User: A phenylalanine on a helix sits in the middle of this site on acyl carrier protein MmaB, from Mycobacterium marinum. The binder is an antibody Fv.

The target is: MADPVRQRILLAVCDVLYIDETDLIDGDATDLRDLGLDSVRFVLLMKRLGVDRESELPSRLAENLSIEGWVSELSQSELESPT

The starting design is: VH: QVQLVQSGAEVKKPGASVKVSCKGSGYDFAWYEIHWVRQAPGQRLEWIGEIFPIIRRTKYNQKFKGRVTLTVDISASTAYMELSSLRSEDTAVYYCARSPFSPDEEYDVIWGQGTLVTVSS VL: DVVMTQSPLSLPVTPGEPASISCRSSQSLLDSSGDTDLNWYLQKPGQSPQLLIYGDSNRASGVPDRFSGSGSGTDFTLKISRVEAEDVGVYYCMQLNFSPYTFGQGTKVEIK

Folding the sequences together gives this model.
Amino acid sequence: MADPVRQRILLAVCDVLYIDETDLIDGDATDLRDLGLDSVRFVLLMKRLGVDRESELPSRLAENLSIEGWVSELSQSELESPT
Amino acid sequence: QVQLVQSGAEVKKPGASVKVSCKGSGYDFAWYEIHWVRQAPGQRLEWIGEIFPIIRRTKYNQKFKGRVTLTVDISASTAYMELSSLRSEDTAVYYCARSPFSPDEEYDVIWGQGTLVTVSS
Amino acid sequence: DVVMTQSPLSLPVTPGEPASISCRSSQSLLDSSGDTDLNWYLQKPGQSPQLLIYGDSNRASGVPDRFSGSGSGTDFTLKISRVEAEDVGVYYCMQLNFSPYTFGQGTKVEIK
């Protein structure tokens, strides 16, 4: 039972930060800054995840820089956006 | 017009702390790194650290680790550098600088006007 | 820390003549992608530094084409093809490949 939103975030994070899932020392709660998240990587992740840089979403994602936090914010955003 | 405007000159005694502000205008403050650099009289420039405001990621020159703290107030478009346990060798002009970040912008680095901090016994 | 060494430290020039400033790093300035992050700054008297060159050879916005940068590995050069009176000041190289980022000692360019 993979959460599709979680899987999309995990793949993007692993790809952009050059890590794999075993690097998540604290699981989904791992602080992405400890794994090399910086200015360039954050911008790449926002682009990869389809997050509008001018929206309020980047600021909310920045309140919890973890897969867990991003799953929470982006699951809510996915439900509000028509497909 | 992109601008960085710094707080005014400070005179401090050894052992005190100083907090220098750097207010950005004319651009989206949260999305550009702010670097802090100092220059003691007659000396070369020295990099102190950087902060990326949106995620508050900091990186410090280890020479200053433990004495320097970089913070931001995004709603005020202002970066701060606080230096504690001041010594006379901390007398310098302190600069903030905004690095370029957007691929659609011409590459330039914008500097504040500098803040003189004098530490005298 | 990466040590940046400039030469000469003082460079008296005659307007209209070329000038050349050398910068050497204590280790190669290449990241894993082969990119060099070396900047050149000019600090005019009483002013903040201003960017001239980034990435060893790219002119910053608004910088005249009489300024050029080149180099590789550990050896970098800033050239001014024809020095003008407004070019006086202290020139610094700065590496951004390795934290902490470090500057050279500066080269003071003066009109003779």

How do they meet?

Expert: That phenylalanine, target Phe42, is surrounded by VH Trp31, Phe52, Ile54 and Ile55. Nearby, VH Glu33 and Arg57 form hydrogen bonds with the target, and VH Phe101 rests on the same helix. Numbering is sequential along each chain. All structures and binding outcomes here are computed predictions, and none is measured in an assay.

User: Does VH Phe52Leu reduce affinity for the target?

Expert: Yes, predicted affinity falls sharply. In CDR-H2, the phenylalanine lies against target Asp38, Ser39 and Phe42. With leucine, the complex has no reliable predicted arrangement, so the new contacts are unknown. The broad ring may supply a surface that leucine cannot match. The starting design stays.

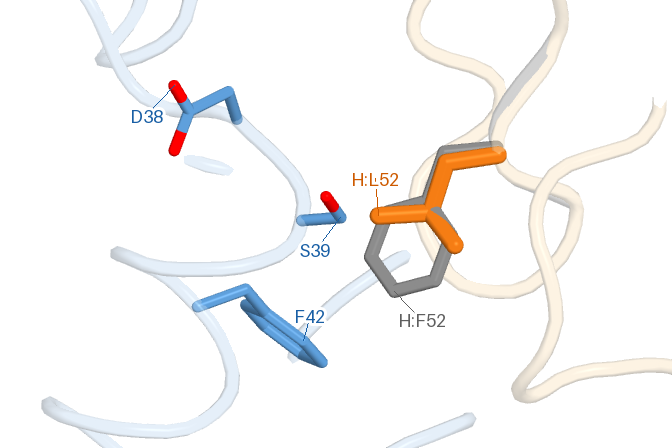
VH Phe52Leu is laid onto the earlier pose, with the old side chain gray, the new one orange, and target Asp38, Ser39 and Phe42 blue. Throughout, dashed lines are the polar contacts of just the one model drawn; only those that persist from model to model count as bonds in the text.

User: Where does VH Phe101Val land relative to the best design so far?

Expert: Above it in predicted binding, so the edit is kept. Valine in CDR-H3 touches target Ser39, Val40 and Val43, just as phenylalanine does, and VH Asp104 gains a salt bridge to target Lys47. The smaller side chain may let the loop settle more favorably.

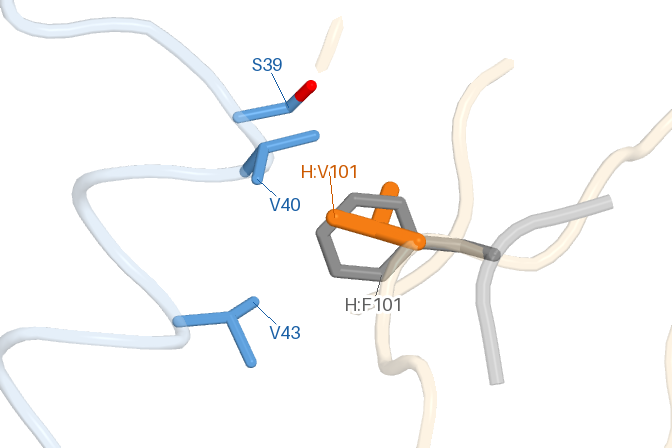
VH Phe101Val is shown with target Ser39, Val40 and Val43.

User: How would binding shift with VH Trp31Tyr?

Expert: It is predicted to weaken greatly, so tryptophan stays. In the best design so far, this CDR-H1 residue spans target Phe42, Val43, Met46, Arg53 and Pro58. Tyrosine keeps only Arg53 and Pro58, suggesting that a single ring cannot also cover the hydrophobic helix face.

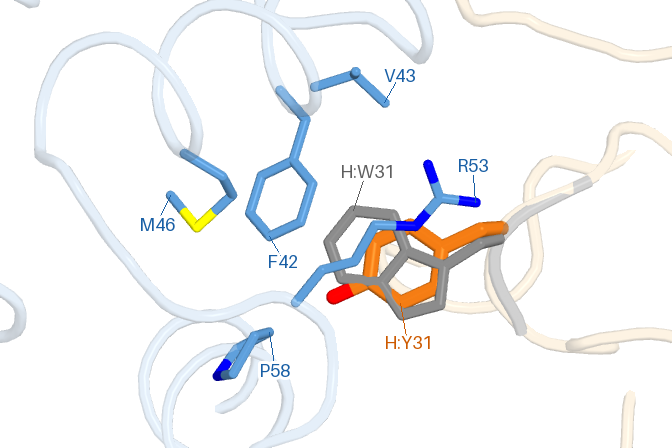
VH Trp31Tyr is shown with target Phe42, Val43, Met46, Arg53 and Pro58.

User: Is VH Trp31Arg worth pursuing for binding?

Expert: No, it is predicted to bind far worse. Arginine gives up the tryptophan's packing and only grazes target Arg53 and Glu54. VH Arg57 gains a hydrogen bond to the backbone of target Arg33, apparently too little to compensate.

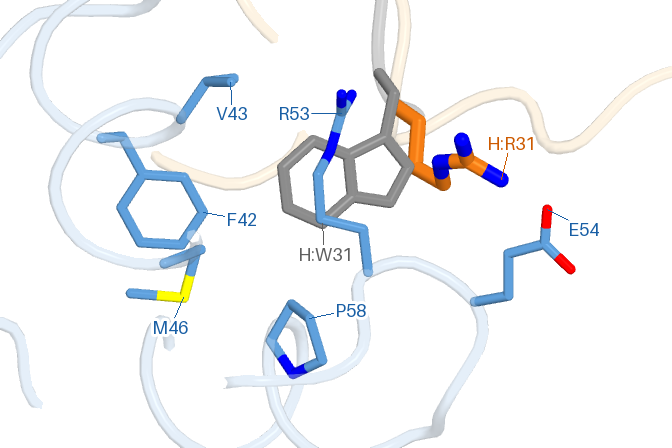
VH Trp31Arg appears beside target Phe42, Arg53 and Glu54.

User: Does VH Trp31Asn lower affinity?

Expert: Yes, modelled affinity decreases. Asparagine hydrogen-bonds to the backbone of target Arg53, and its own backbone also bonds to that residue. These bonds may soften the loss, but they do not seem to replace the hydrophobic packing.

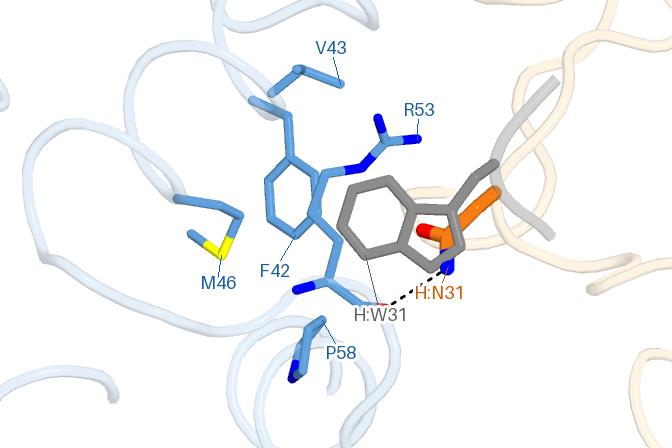
VH Trp31Asn appears beside target Phe42, Met46 and Arg53.

User: Where does VH Asp28Glu land?

Expert: On par in the predictions, so aspartate stays. Both versions of this CDR-H1 residue sit near the like charge of target Glu54. The longer glutamate adds a salt bridge to target Arg53, yet that contact brings no clear benefit.

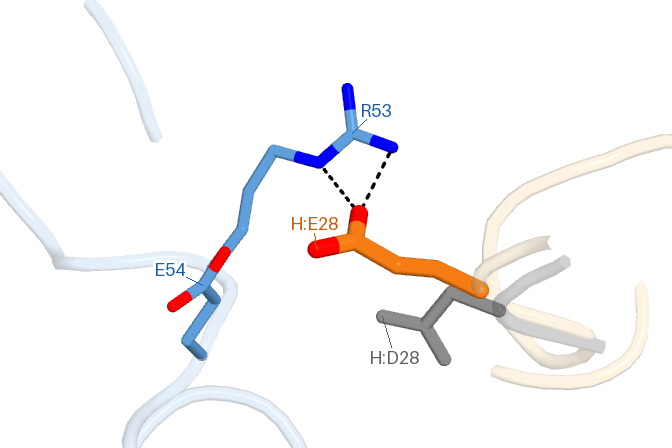
VH Asp28Glu is shown with target Arg53 and Glu54.

User: What would happen to binding with VH Trp31Ser?

Expert: It is expected to become much weaker. The variant cannot be placed on the target with confidence. Serine is small and polar, and presumably cannot cover the patch that tryptophan fills between target Phe42 and Pro58.

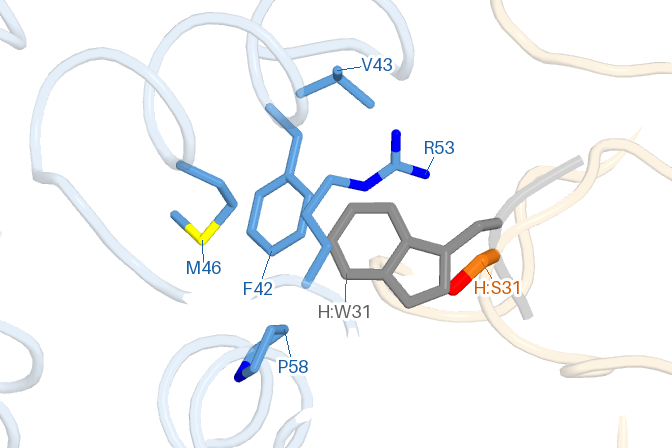
VH Trp31Ser is shown with target Phe42, Met46 and Pro58.

User: Is VH Trp31Val worth taking forward?

Expert: No, its predicted binding is far worse. Valine holds none of the tryptophan's contacts, although VH Ile54 picks up target Ala62. Hydrophobic character without sufficient reach seems inadequate here.

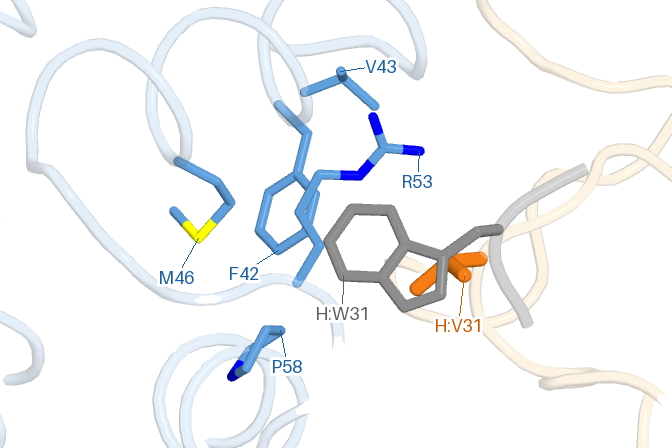
VH Trp31Val appears beside target Phe42, Val43 and Met46.

User: Does VH Glu33Thr reduce affinity?

Expert: Yes, computed affinity drops, and glutamate stays. From CDR-H1, it lies against target Ser39 and hydrogen-bonds to it. Threonine makes no lasting target contact, probably because its hydroxyl is on too short a side chain.

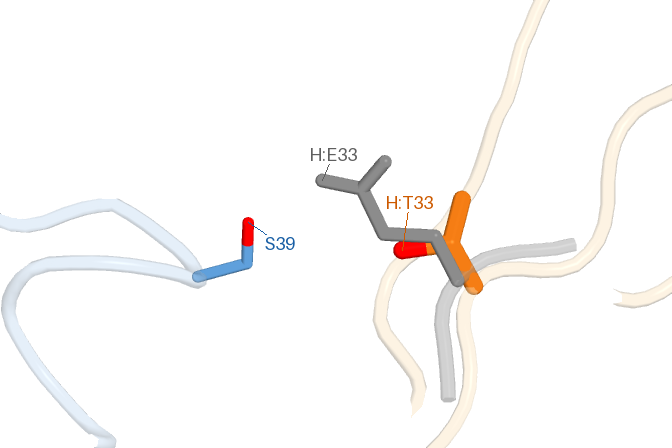
VH Glu33Thr is shown with target Ser39.

User: Where does VH Trp31Glu stand against the best design so far?

Expert: Far below it in predicted binding. No dependable bound structure emerges, so the explanation is an inference: a carboxylate is a poor substitute for an indole ring against target Phe42, Val43 and Met46.

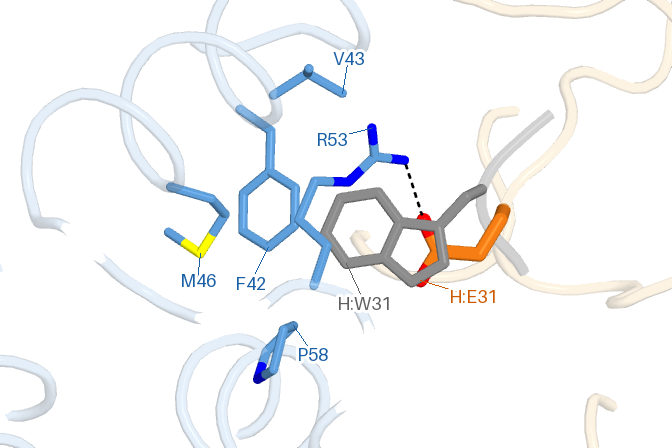
VH Trp31Glu appears beside target Phe42, Val43, Met46 and Arg53.

User: How would binding shift with VH Arg57Leu?

Expert: It is predicted to strengthen, and the edit is carried forward. Arginine in CDR-H2 touches target Asp38 and hydrogen-bonds to the backbone of target Leu37. Leucine loses that bond but nestles against target Arg33 and Asp38. Removing a positive charge near target Arg33 may help.

The neighbors adjust too, which may contribute. VH Phe52 gains target Val43, VH Ile55 trades target Asp38 for Ala62, and VH Ile54 loses target Ser59.

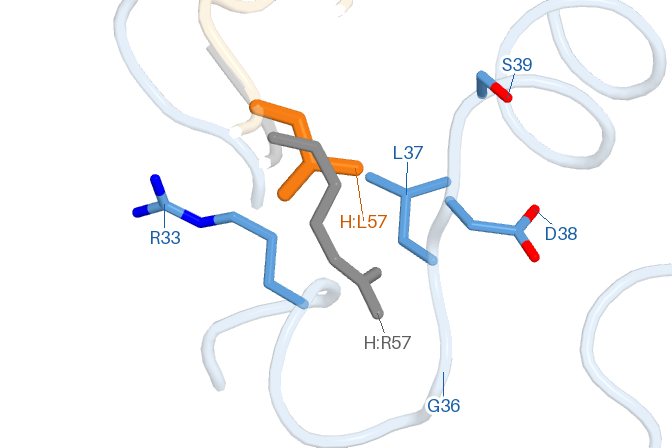
VH Arg57Leu is shown with target Arg33, Leu37 and Asp38.

User: Is VH Ile54Leu worth pursuing?

Expert: No, it is modelled to bind worse, so isoleucine stays. Either side chain in this CDR-H2 position meets target Phe42 and Pro58, but with leucine, VH Trp31 loses contact with target Phe42. Moving the branch point may disturb how the neighbors share that ring.

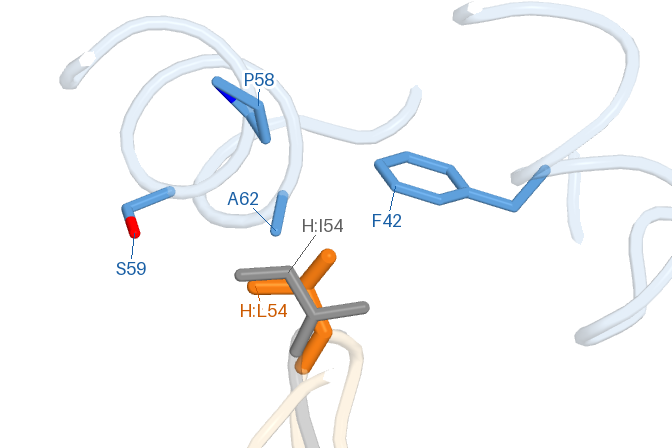
VH Ile54Leu appears beside target Phe42, Pro58, Ser59 and Ala62.

User: Does VH Ser102Asp reduce affinity?

Expert: No, predicted affinity increases, making this the best design so far. Serine in CDR-H3 only brushes target Val43 and Arg53. Aspartate sits against Val43 and forms a salt bridge with target Lys47, while VH Pro103 gains contact with target Leu44. Charge pairing and added packing plausibly work together.

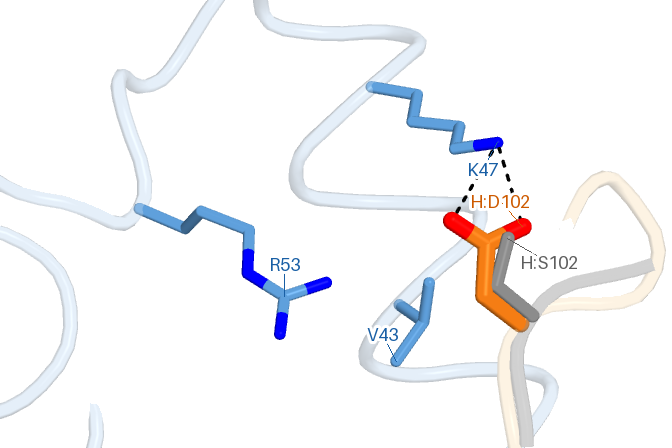
VH Ser102Asp is shown with target Val43, Lys47 and Arg53.

User: Where does VL Phe98Leu land in this round?

Expert: About level in predicted binding, and the edit is not kept. Neither side chain at this CDR-L3 position touches the target consistently, which probably explains the indifference.

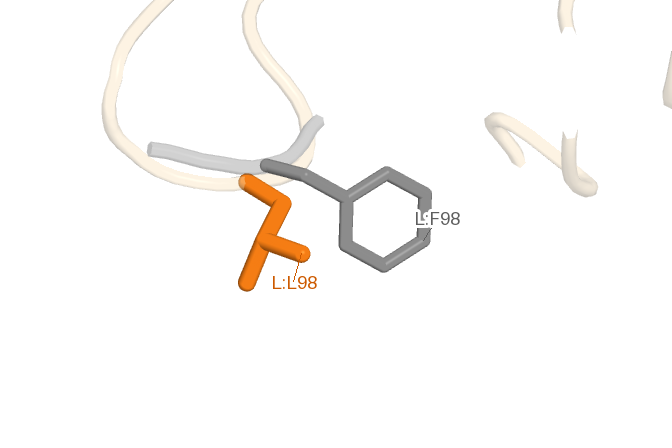
VL Phe98Leu is shown with no target residue close enough to draw.

User: How would binding respond to VH Glu106Pro?

Expert: It is expected to stay about the same, so glutamate remains. Proline removes a charge and constrains the backbone, but this part of CDR-H3 has no persistent target contact before or after.

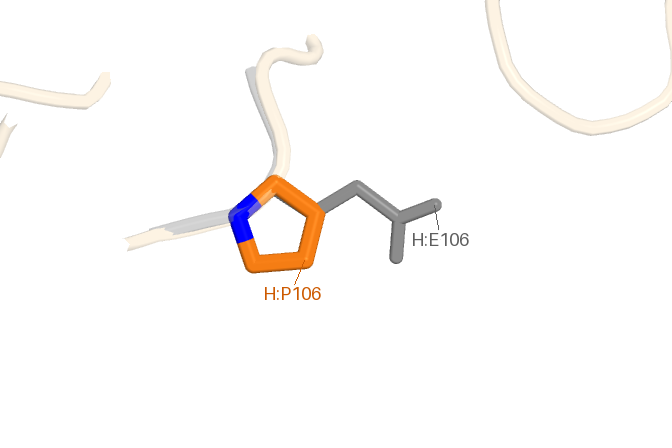
VH Glu106Pro appears with no target residue near enough to draw.

User: Is VH Trp31Asp worth pursuing for binding?

Expert: No, it is predicted to bind far worse. Aspartate retains none of the tryptophan's packing, and VH Phe52 loses target Val43. A new salt bridge between VH Asp102 and target Arg53 apparently cannot make up for the uncovered patch.

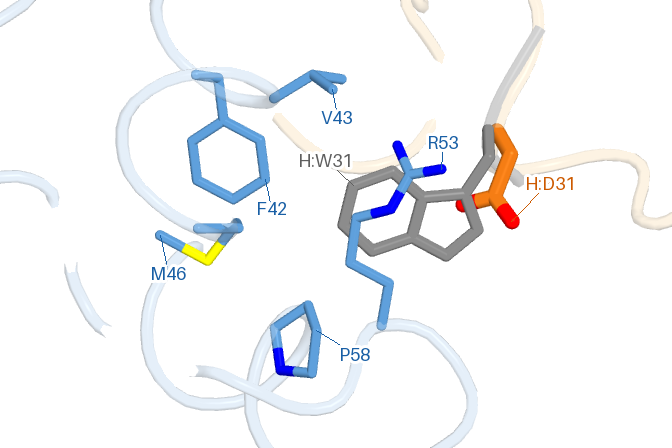
VH Trp31Asp is shown with target Phe42, Val43 and Arg53.

User: Does VH Ile54Met lower affinity?

Expert: No, computed affinity seems steady, and isoleucine is retained. Methionine keeps the contacts with target Phe42 and Pro58, though VH Phe52 loses target Val43. Its flexible, unbranched chain may fit beside VH Trp31 more easily than leucine does.

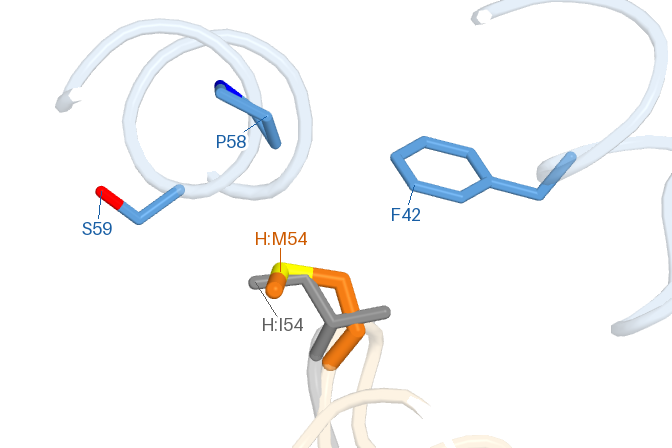
VH Ile54Met appears beside target Phe42, Pro58 and Ser59.

User: Which design ranks highest overall?

Expert: The one combining VH Phe101Val, Arg57Leu and Ser102Asp. It is predicted to bind far better than the start, and its interface is modelled with confidence.

Its sequence is: VH: QVQLVQSGAEVKKPGASVKVSCKGSGYDFAWYEIHWVRQAPGQRLEWIGEIFPIIRLTKYNQKFKGRVTLTVDISASTAYMELSSLRSEDTAVYYCARSPVDPDEEYDVIWGQGTLVTVSS VL: DVVMTQSPLSLPVTPGEPASISCRSSQSLLDSSGDTDLNWYLQKPGQSPQLLIYGDSNRASGVPDRFSGSGSGTDFTLKISRVEAEDVGVYYCMQLNFSPYTFGQGTKVEIK

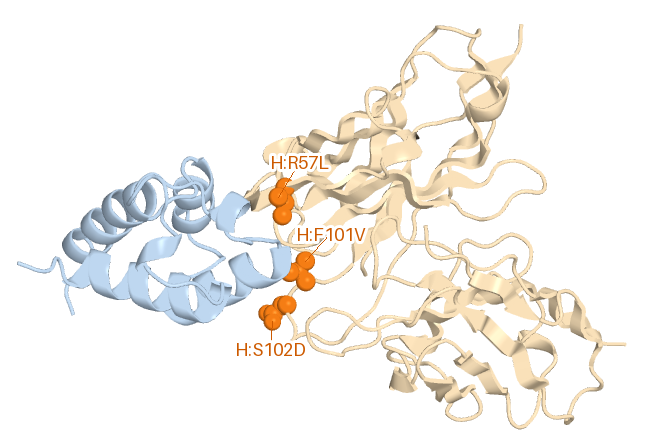
The whole final complex shows the target in pale blue, the binder in pale orange, and side chains that differ from the start as orange spheres.

User: What does this target want from a binder?

Expert: The predictions favor a hydrophobic cluster around target Phe42, built from VH Trp31, Phe52, Ile54 and Ile55. At VH position 31, tryptophan outranks every replacement tried, including aromatic tyrosine. VH position 52 strongly prefers phenylalanine to leucine, and VH position 54 accepts isoleucine or methionine.

Around that cluster, they favor VH Glu33 reaching target Ser39, an uncharged VH Leu57 beside target Arg33 and Asp38, and a compact VH Val101 on the helix. Acidic VH Asp102 and Asp104 pair with target Lys47, while VH Pro103 rests on target Leu44.

They argue against smaller or charged residues at VH position 31, leucine at VH positions 52 and 54, and shortening VH Glu33 to threonine. The edits tried at VH positions 28 and 106 and VL position 98 make little predicted difference, and new polar contacts do not appear to repay the loss of the tryptophan's packing.